Substitutions in a minibinder for a Bacteroides DUF559 protein

The target is a DUF559 domain-containing protein from unclassified Bacteroides.

Target sequence: MNITEVNNNEYTHPAAERLWQMLKDRQVKDLFFFHHCRVGMYTLEFYCPAVYLAVELYNETDSSDIPDAEREEYLEDCYGIRIIRFGRQEVLDEPSHVQNEIVRQVEGRMFCEEEPKPHS

Starting binder sequence: SREEIIRRLRELIAKIKEILRRPGLSPRERQRAVRRLARALEDLHKLGVSYDEANEIFQEVLQ

This is the structural model for those sequences.
């Protein structure tokens, strides 16, 4: 049994693989998404630096898997990075909806030439 | 030419790497440089540099 696999195996979930297949190879508005990008003390699961947008998964069946407000505030305030989250089952069951929402979020940030404004 | 554009993009990436290694960069300055790096890599990929090579460059520059 691999200790790192037990502790950090979320990126191998089928939903994570499906989400990556939607993002890679500049499929979203011709922009690059990078996998496992470290920013300060946090790691972003999928990150598009061109528009300061991260995409992450949550487990709908785990009531403790809720947004970490402190982490999200830190990333927005210090780095200008916005996180959008999708449920694992949502990605598997409604992939077109997920992709369309990602495109919408990306497009909304592409036509703003200004650097994202910090909240404090 | 295409080859000239690629050469200029690689030169830009080297300059961005130098910037990212300077002490005292604020988080915002760092992410602005990372955004410039990502756009240069997007352009290299459009010009035929593989997705895997672009990712390797990204990881190397940010080390």

All structures and binding outcomes here come from computation, and none from experiment.

1. The first mutant carries Q31R and H45S, both in binder helix 2. Q31 hydrogen-bonds to target Y47 and packs against Y52 and Y79, while H45 bonds to target R26 and touches F32. The pair is predicted to weaken binding. No reliable pose emerges, so neither substitution can be blamed, and the starting design remains the reference.

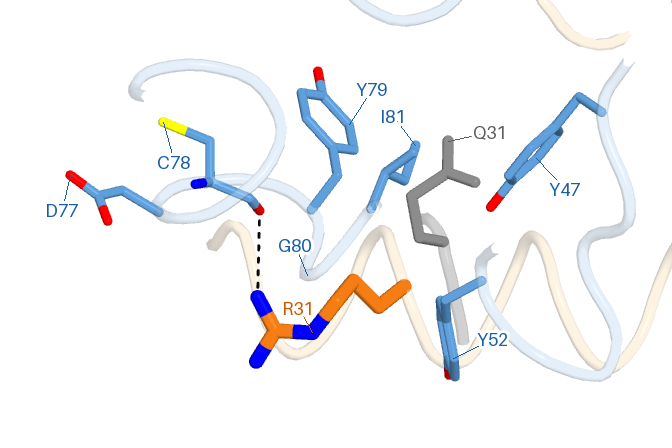
Q31R near target Y47, Y52 and Y79, with the old side chain gray, the new one orange and target residues blue. Each close-up shows one of several predicted models, with close polar atoms joined by dashes; the description keeps to bonds found in a majority of the models.

2. R36E changes a helix 2 residue without stable target contacts. Y51Q replaces a helix 3 tyrosine that lies against target W20, K24, D25 and F32 and bonds to the F33 backbone. The predicted effect is strongly positive, and both substitutions enter the reference. Q51 keeps the packing but bonds to the target D25 backbone, and binder L41, E42 and H45 gain contacts. The slimmer side chain may let the helices settle closer, although E36, still off the interface, could contribute through charge.

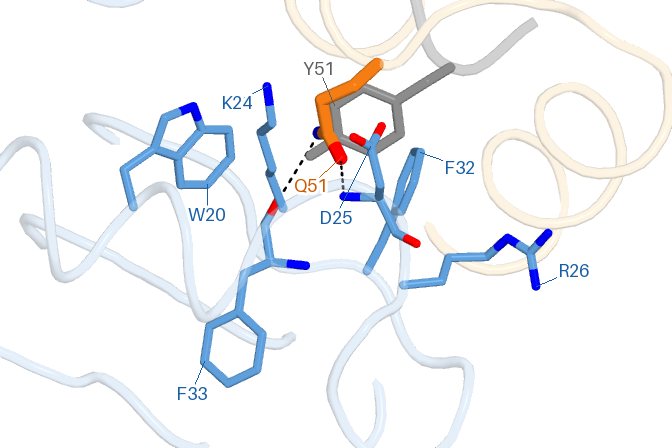
Y51Q beside target W20, K24, D25 and F32.

3. Q31R is now tested alone. In the reference, Q31 bonds to target Y47 and packs on Y52, Y79 and I81. This mutant is inferior by the score. Arginine still touches Y52 and Y79 but loses the Y47 bond and the I81 contact, suggesting that a long, charged side chain fits this aromatic site less well than a neutral amide.

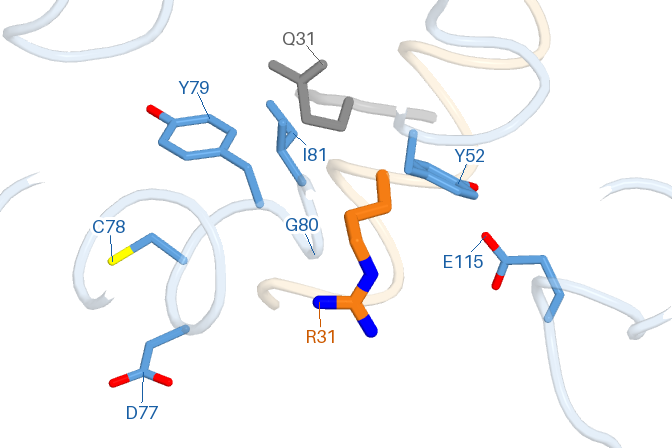
Q31R among target Y52, Y79 and I81.

4. Q31H puts a ring in that same site, and D52G removes a helix 3 side chain with no lasting target contact. Together they are predicted to impair binding severely. H31 reproduces the glutamine's contacts, so these do not explain the result, but binder V34, L41 and E42 lose some packing. Glycine may destabilize the helix, or the rigid ring may shift the fit.

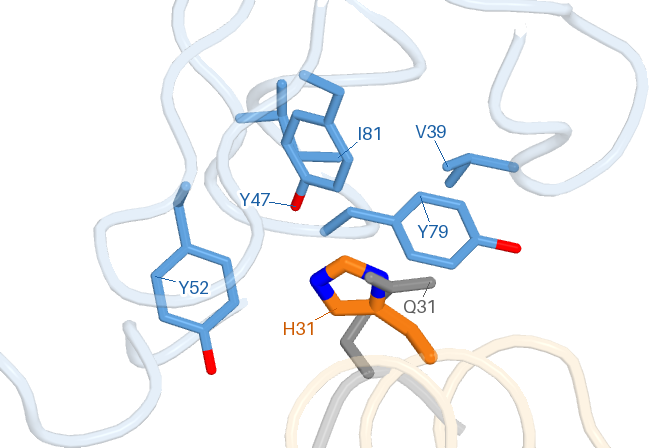
Q31H with target Y47, Y52, Y79 and I81.

5. A38P replaces a helix 2 alanine resting on target F34 and P49, and D52N neutralizes the noncontacting aspartate. Predicted binding diminishes sharply. P38 touches only P49, and binder E42 loses its bond to the target F32 backbone. Proline cannot donate a helical hydrogen bond, so distortion of helix 2 is plausible, though a role for D52N is not excluded.

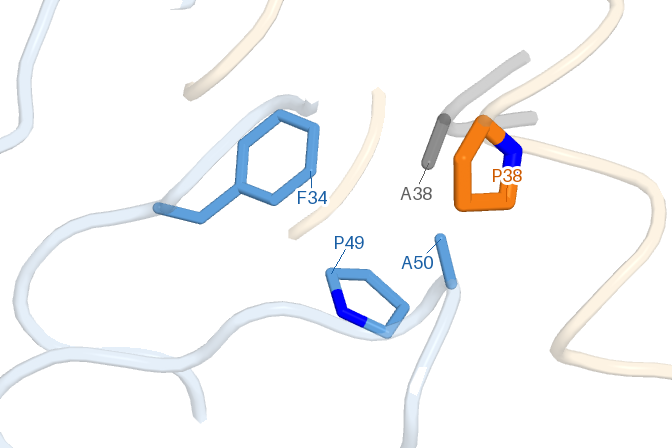
A38P next to target F34, P49 and A50.

6. R28H alters an arginine, early in helix 2, that bonds to the backbone of target P116 and packs on P118. The substitution is predicted to weaken binding. H28 finds no stable partner, and new backbone bonds elsewhere do not compensate. Histidine probably lacks the reach and hydrogen-bonding versatility of arginine.

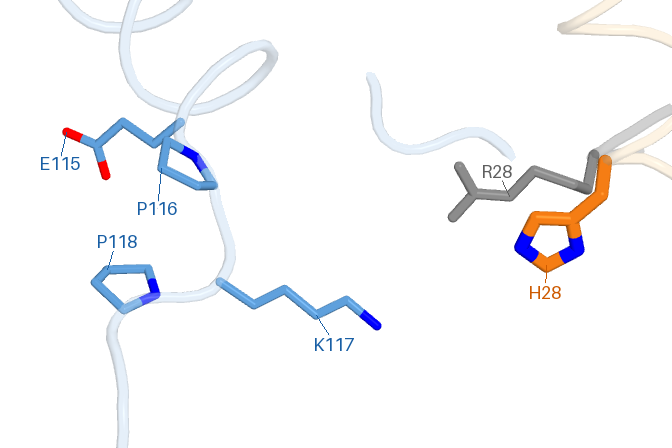
R28H near target P116 and P118.

7. R28K places lysine at that position, while K46E reverses the charge of a helix 2 residue that touches target R26 and forms a salt bridge with D30. The predicted effect is negative. E46 pairs with R26 instead, but K28 makes no persistent contact. Positive charge alone seems insufficient at position 28, although the exchanged salt bridge may also matter.

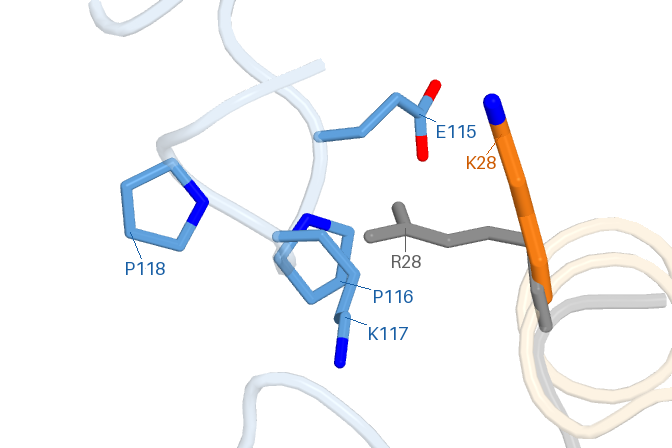
R28K near target E115, P116 and P118.

8. R39F replaces a helix 2 arginine that has no regular target partner. H45S shortens a histidine that bonds to target D25 and R26 and packs on F32. The mutant is superior by the score and becomes the reference. F39 rests on target A50, while S45 gives up D25 but keeps the R26 bond and the F32 contact. Added nonpolar packing may help, as may a smaller polar group beside R26; their shares are unresolved.

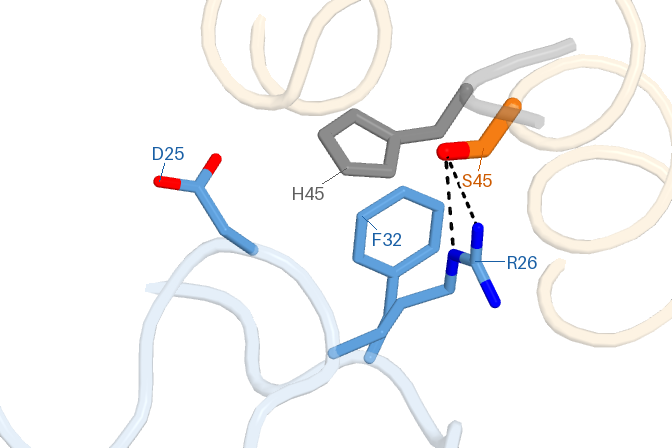
H45S beside target D25, R26 and F32.

9. R35I replaces a helix 2 arginine lying across target P49, A50 and Y52, and N55L changes a helix 3 asparagine that only grazes target W20, F33 and F34. The pair is predicted to diminish binding greatly. The binder adopts a different pose, with I35 on target L31 and L55 on F34. Short, branched isoleucine may be unable to span the surface that arginine covers.

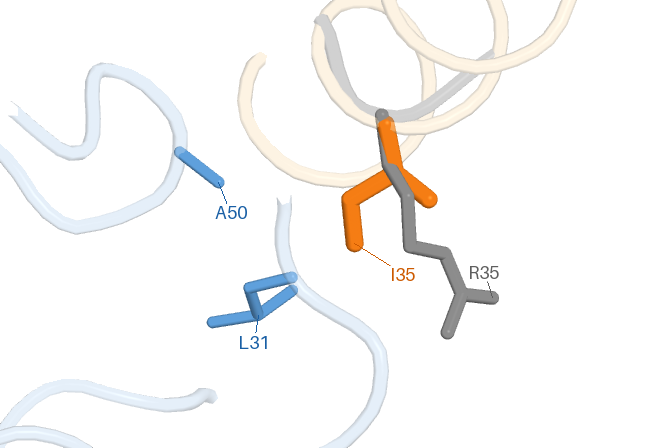
R35I with target L31 and A50, the old binder superimposed on the new pose.

10. R28F replaces the arginine, which in this reference bonds to the backbones of target D77 and C78 and packs on Y79. F39M exchanges the ring on target A50 for a flexible chain. The mutant is predicted to impair binding. F28 packs broadly, on target C78 to G80 and P116 to P118, but makes no hydrogen bonds, and M39 leaves A50. Either loss could outweigh the extra packing.

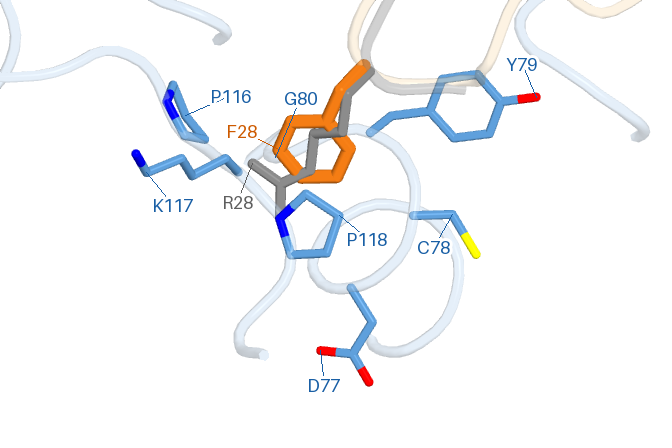
R28F among target D77, C78, Y79 and P116.

11. R10E reverses a charge in helix 1, where the arginine has no steady contact with the target. Predicted binding is essentially unchanged, and the reference is retained. E10 also stays clear of the target, which probably explains the tolerance.

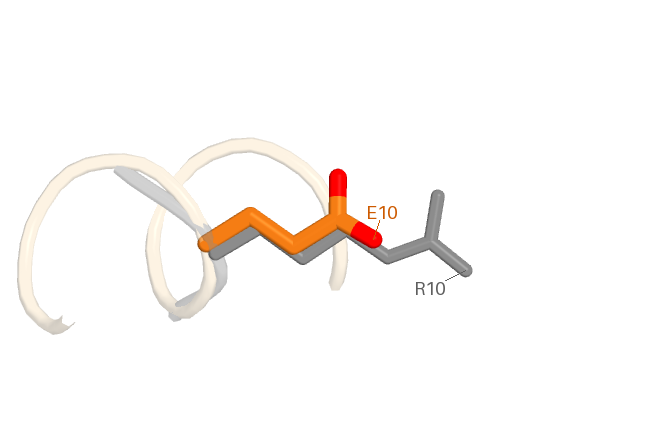
R10E, with no target residue close enough to be drawn.

12. R35M replaces the arginine on target P49, A50 and Y52, and K46Y replaces a lysine that now just brushes target R26. The mutant is far inferior by the score. Y46 bonds to R26 and D30, but M35 keeps only Y52, and binder R28, Q31 and E42 lose some packing. Reduced coverage at position 35 is a likely cost, though the bulky tyrosine could also disturb the fit.

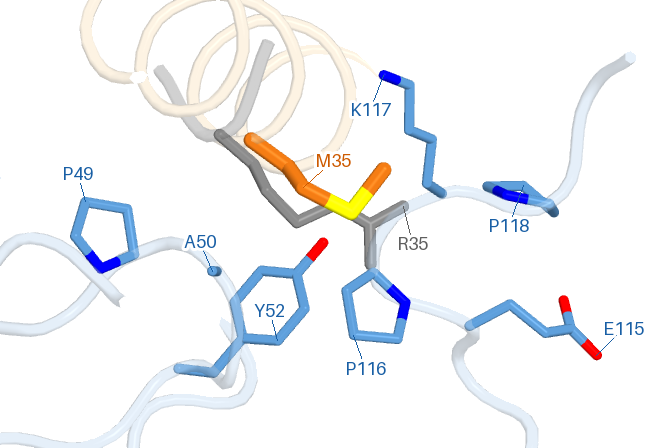
R35M near target P49, A50 and Y52.

13. Q31R is combined with Q51L. Q31 bonds to target Y47, while Q51 packs near target W20 and bonds to the backbones of D25 and F33. The predicted effect is strongly negative, and the binder cannot be placed with confidence. Q31R is already unfavorable alone, and leucine's inability to form side-chain hydrogen bonds may compound the loss.

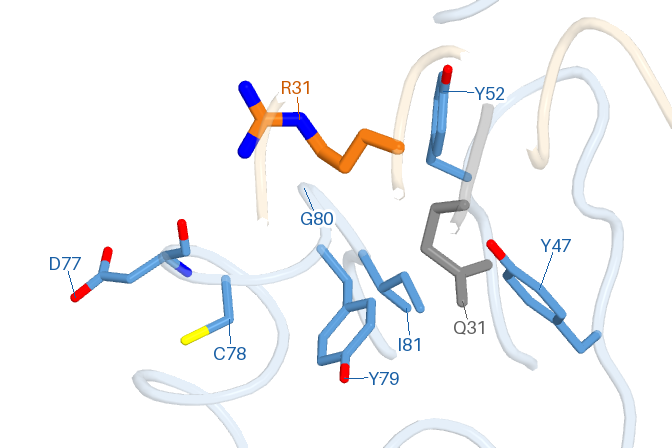
Q31R near target Y47, Y52, Y79 and I81.

14. R32I and L41S both alter helix 2, where R32 lightly touches target Y52 and L41 packs on target F32 and F34. They are predicted to weaken binding markedly. The pose shifts, I32 has no stable contact, and S41 moves onto target P49. A small polar serine probably cannot replace leucine against two aromatic rings, although the substitution is not isolated.

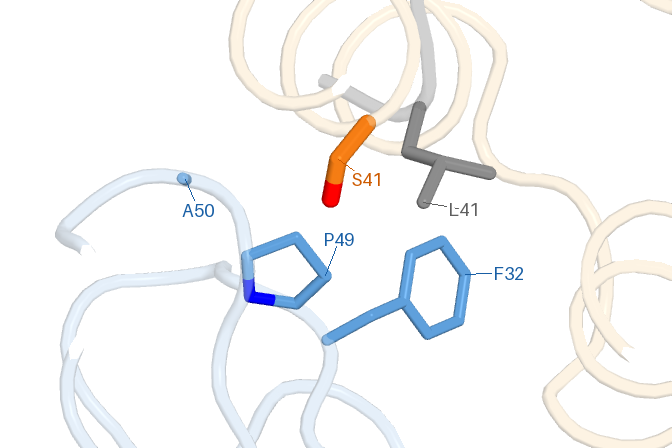
L41S with target F32, P49 and A50, the old binder superimposed on the new pose.

15. R35I returns, removing the arginine on target P49, A50 and Y52, alongside F58W, which enlarges a helix 3 ring packed on target F34, C37 and P49. Predicted binding is much impaired. In a shifted pose, I35 touches target L31 and A50, and W58 loses C37. Both R35I mutants move the binder, which implicates that substitution without clearing the tryptophan.

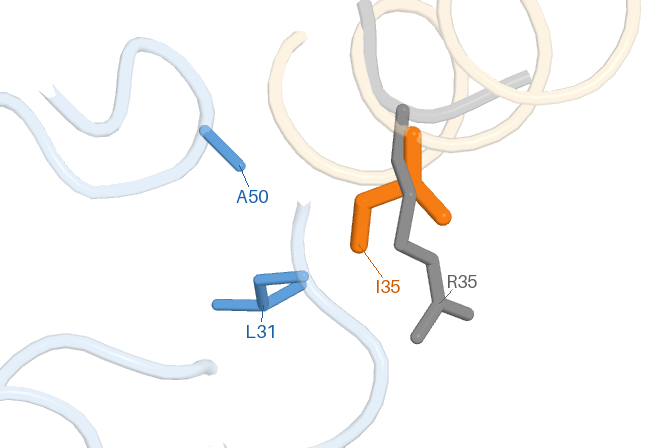
R35I with target L31 and A50, the old binder overlaid on the new pose.

16. R28E reverses the charge of the residue bonded to the target D77 and C78 backbones, and F58M removes the ring on target F34, C37 and P49. The mutant scores as greatly inferior. E28 scarcely reaches C78, and M58 retains only F34. Glutamate cannot donate the lost bonds and may be repelled by target E76 and D77, while methionine appears to cover its patch poorly.

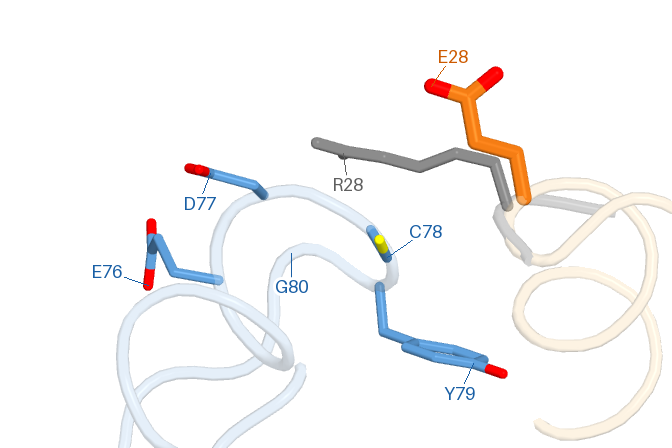
R28E near target E76, D77, C78 and Y79.

17. N55Q adds a methylene to the asparagine that skims target W20, F33 and F34. This single substitution is predicted to boost binding and joins the reference. Q55 packs on target F34 and H35 and bonds to the H35 backbone. Asparagine makes that bond in several inferior mutants, so the advantage probably lies in a longer reach that combines bonding with fuller packing.

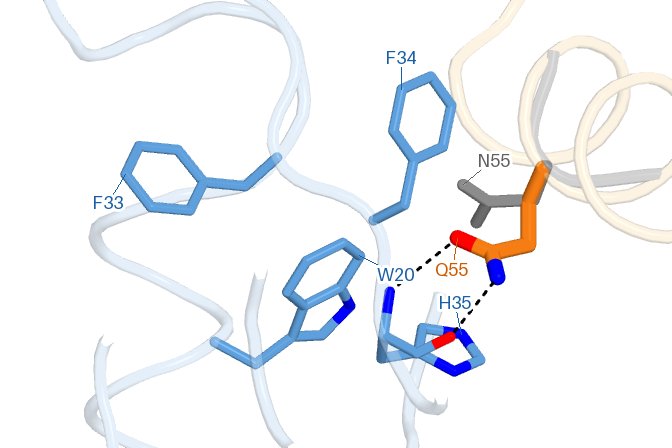
N55Q beside target F33, F34 and H35.

18. S45I replaces the serine bonded to target R26 and touching F32, and F58L shrinks the side chain on target F34, C37 and P49. The predicted effect is heavily negative. The binder takes another pose, in which I45 loses R26 and L58 loses C37. Losing either the polar anchor or the aromatic ring could be responsible.

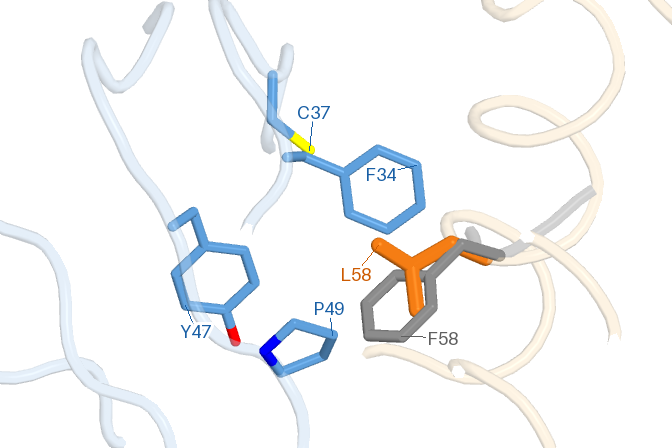
F58L with target F34, C37 and P49, the old binder superimposed on the new pose.

19. S45N offers an amide in place of the hydroxyl that bonds to target R26, next to F32. The score is about level, so serine stays. N45 preserves the R26 bond and the F32 contact, suggesting that either small polar residue can serve here.

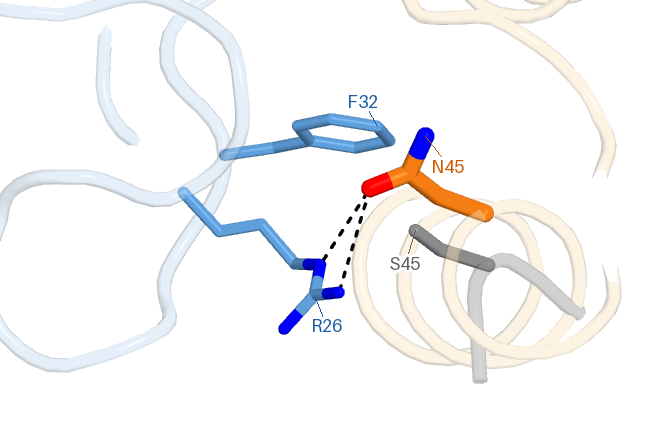
S45N beside target R26 and F32.

The best design carries R36E, R39F, H45S, Y51Q and N55Q. It has a confidently modelled interface and is predicted to bind far better than the starting design.

Final binder sequence: SREEIIRRLRELIAKIKEILRRPGLSPRERQRAVRELAFALEDLSKLGVSQDEAQEIFQEVLQ

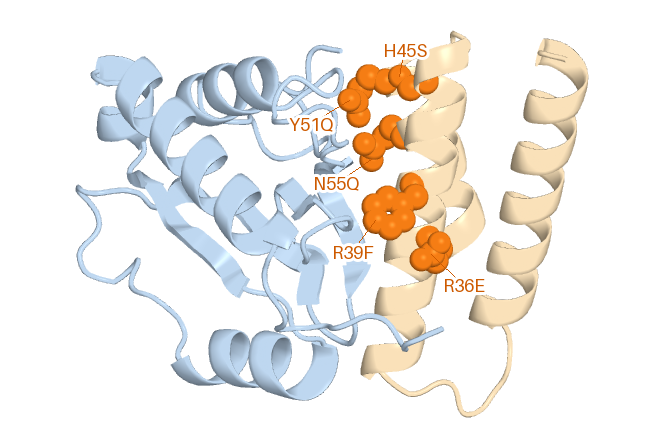
The final complex, with the target pale blue, the binder pale orange and side chains that differ from the start as orange spheres.

The predictions favor a binder whose helices 2 and 3 surround a nonpolar center with hydrogen bonds. At the center, binder A38, L41 and F58 cover the patch formed by target F32, F34, C37 and P49, with F39 on A50 nearby. At one end, the binder's R28 reaches the backbone around target D77, Q31 bonds to Y47, and the long R35 spans P49, A50 and Y52. At the other, binder E42 bonds to the target F32 backbone, a serine or asparagine at 45 engages R26, and glutamines at 51 and 55 meet the backbones of D25, F33 and H35.

Single substitutions argue against histidine at 28 and arginine at 31, and for glutamine at 55. The paired mutants, less decisively, discourage replacing R28, R35 or F58, placing proline or glycine within the helices, making position 41 polar, or making 45 or 51 aliphatic.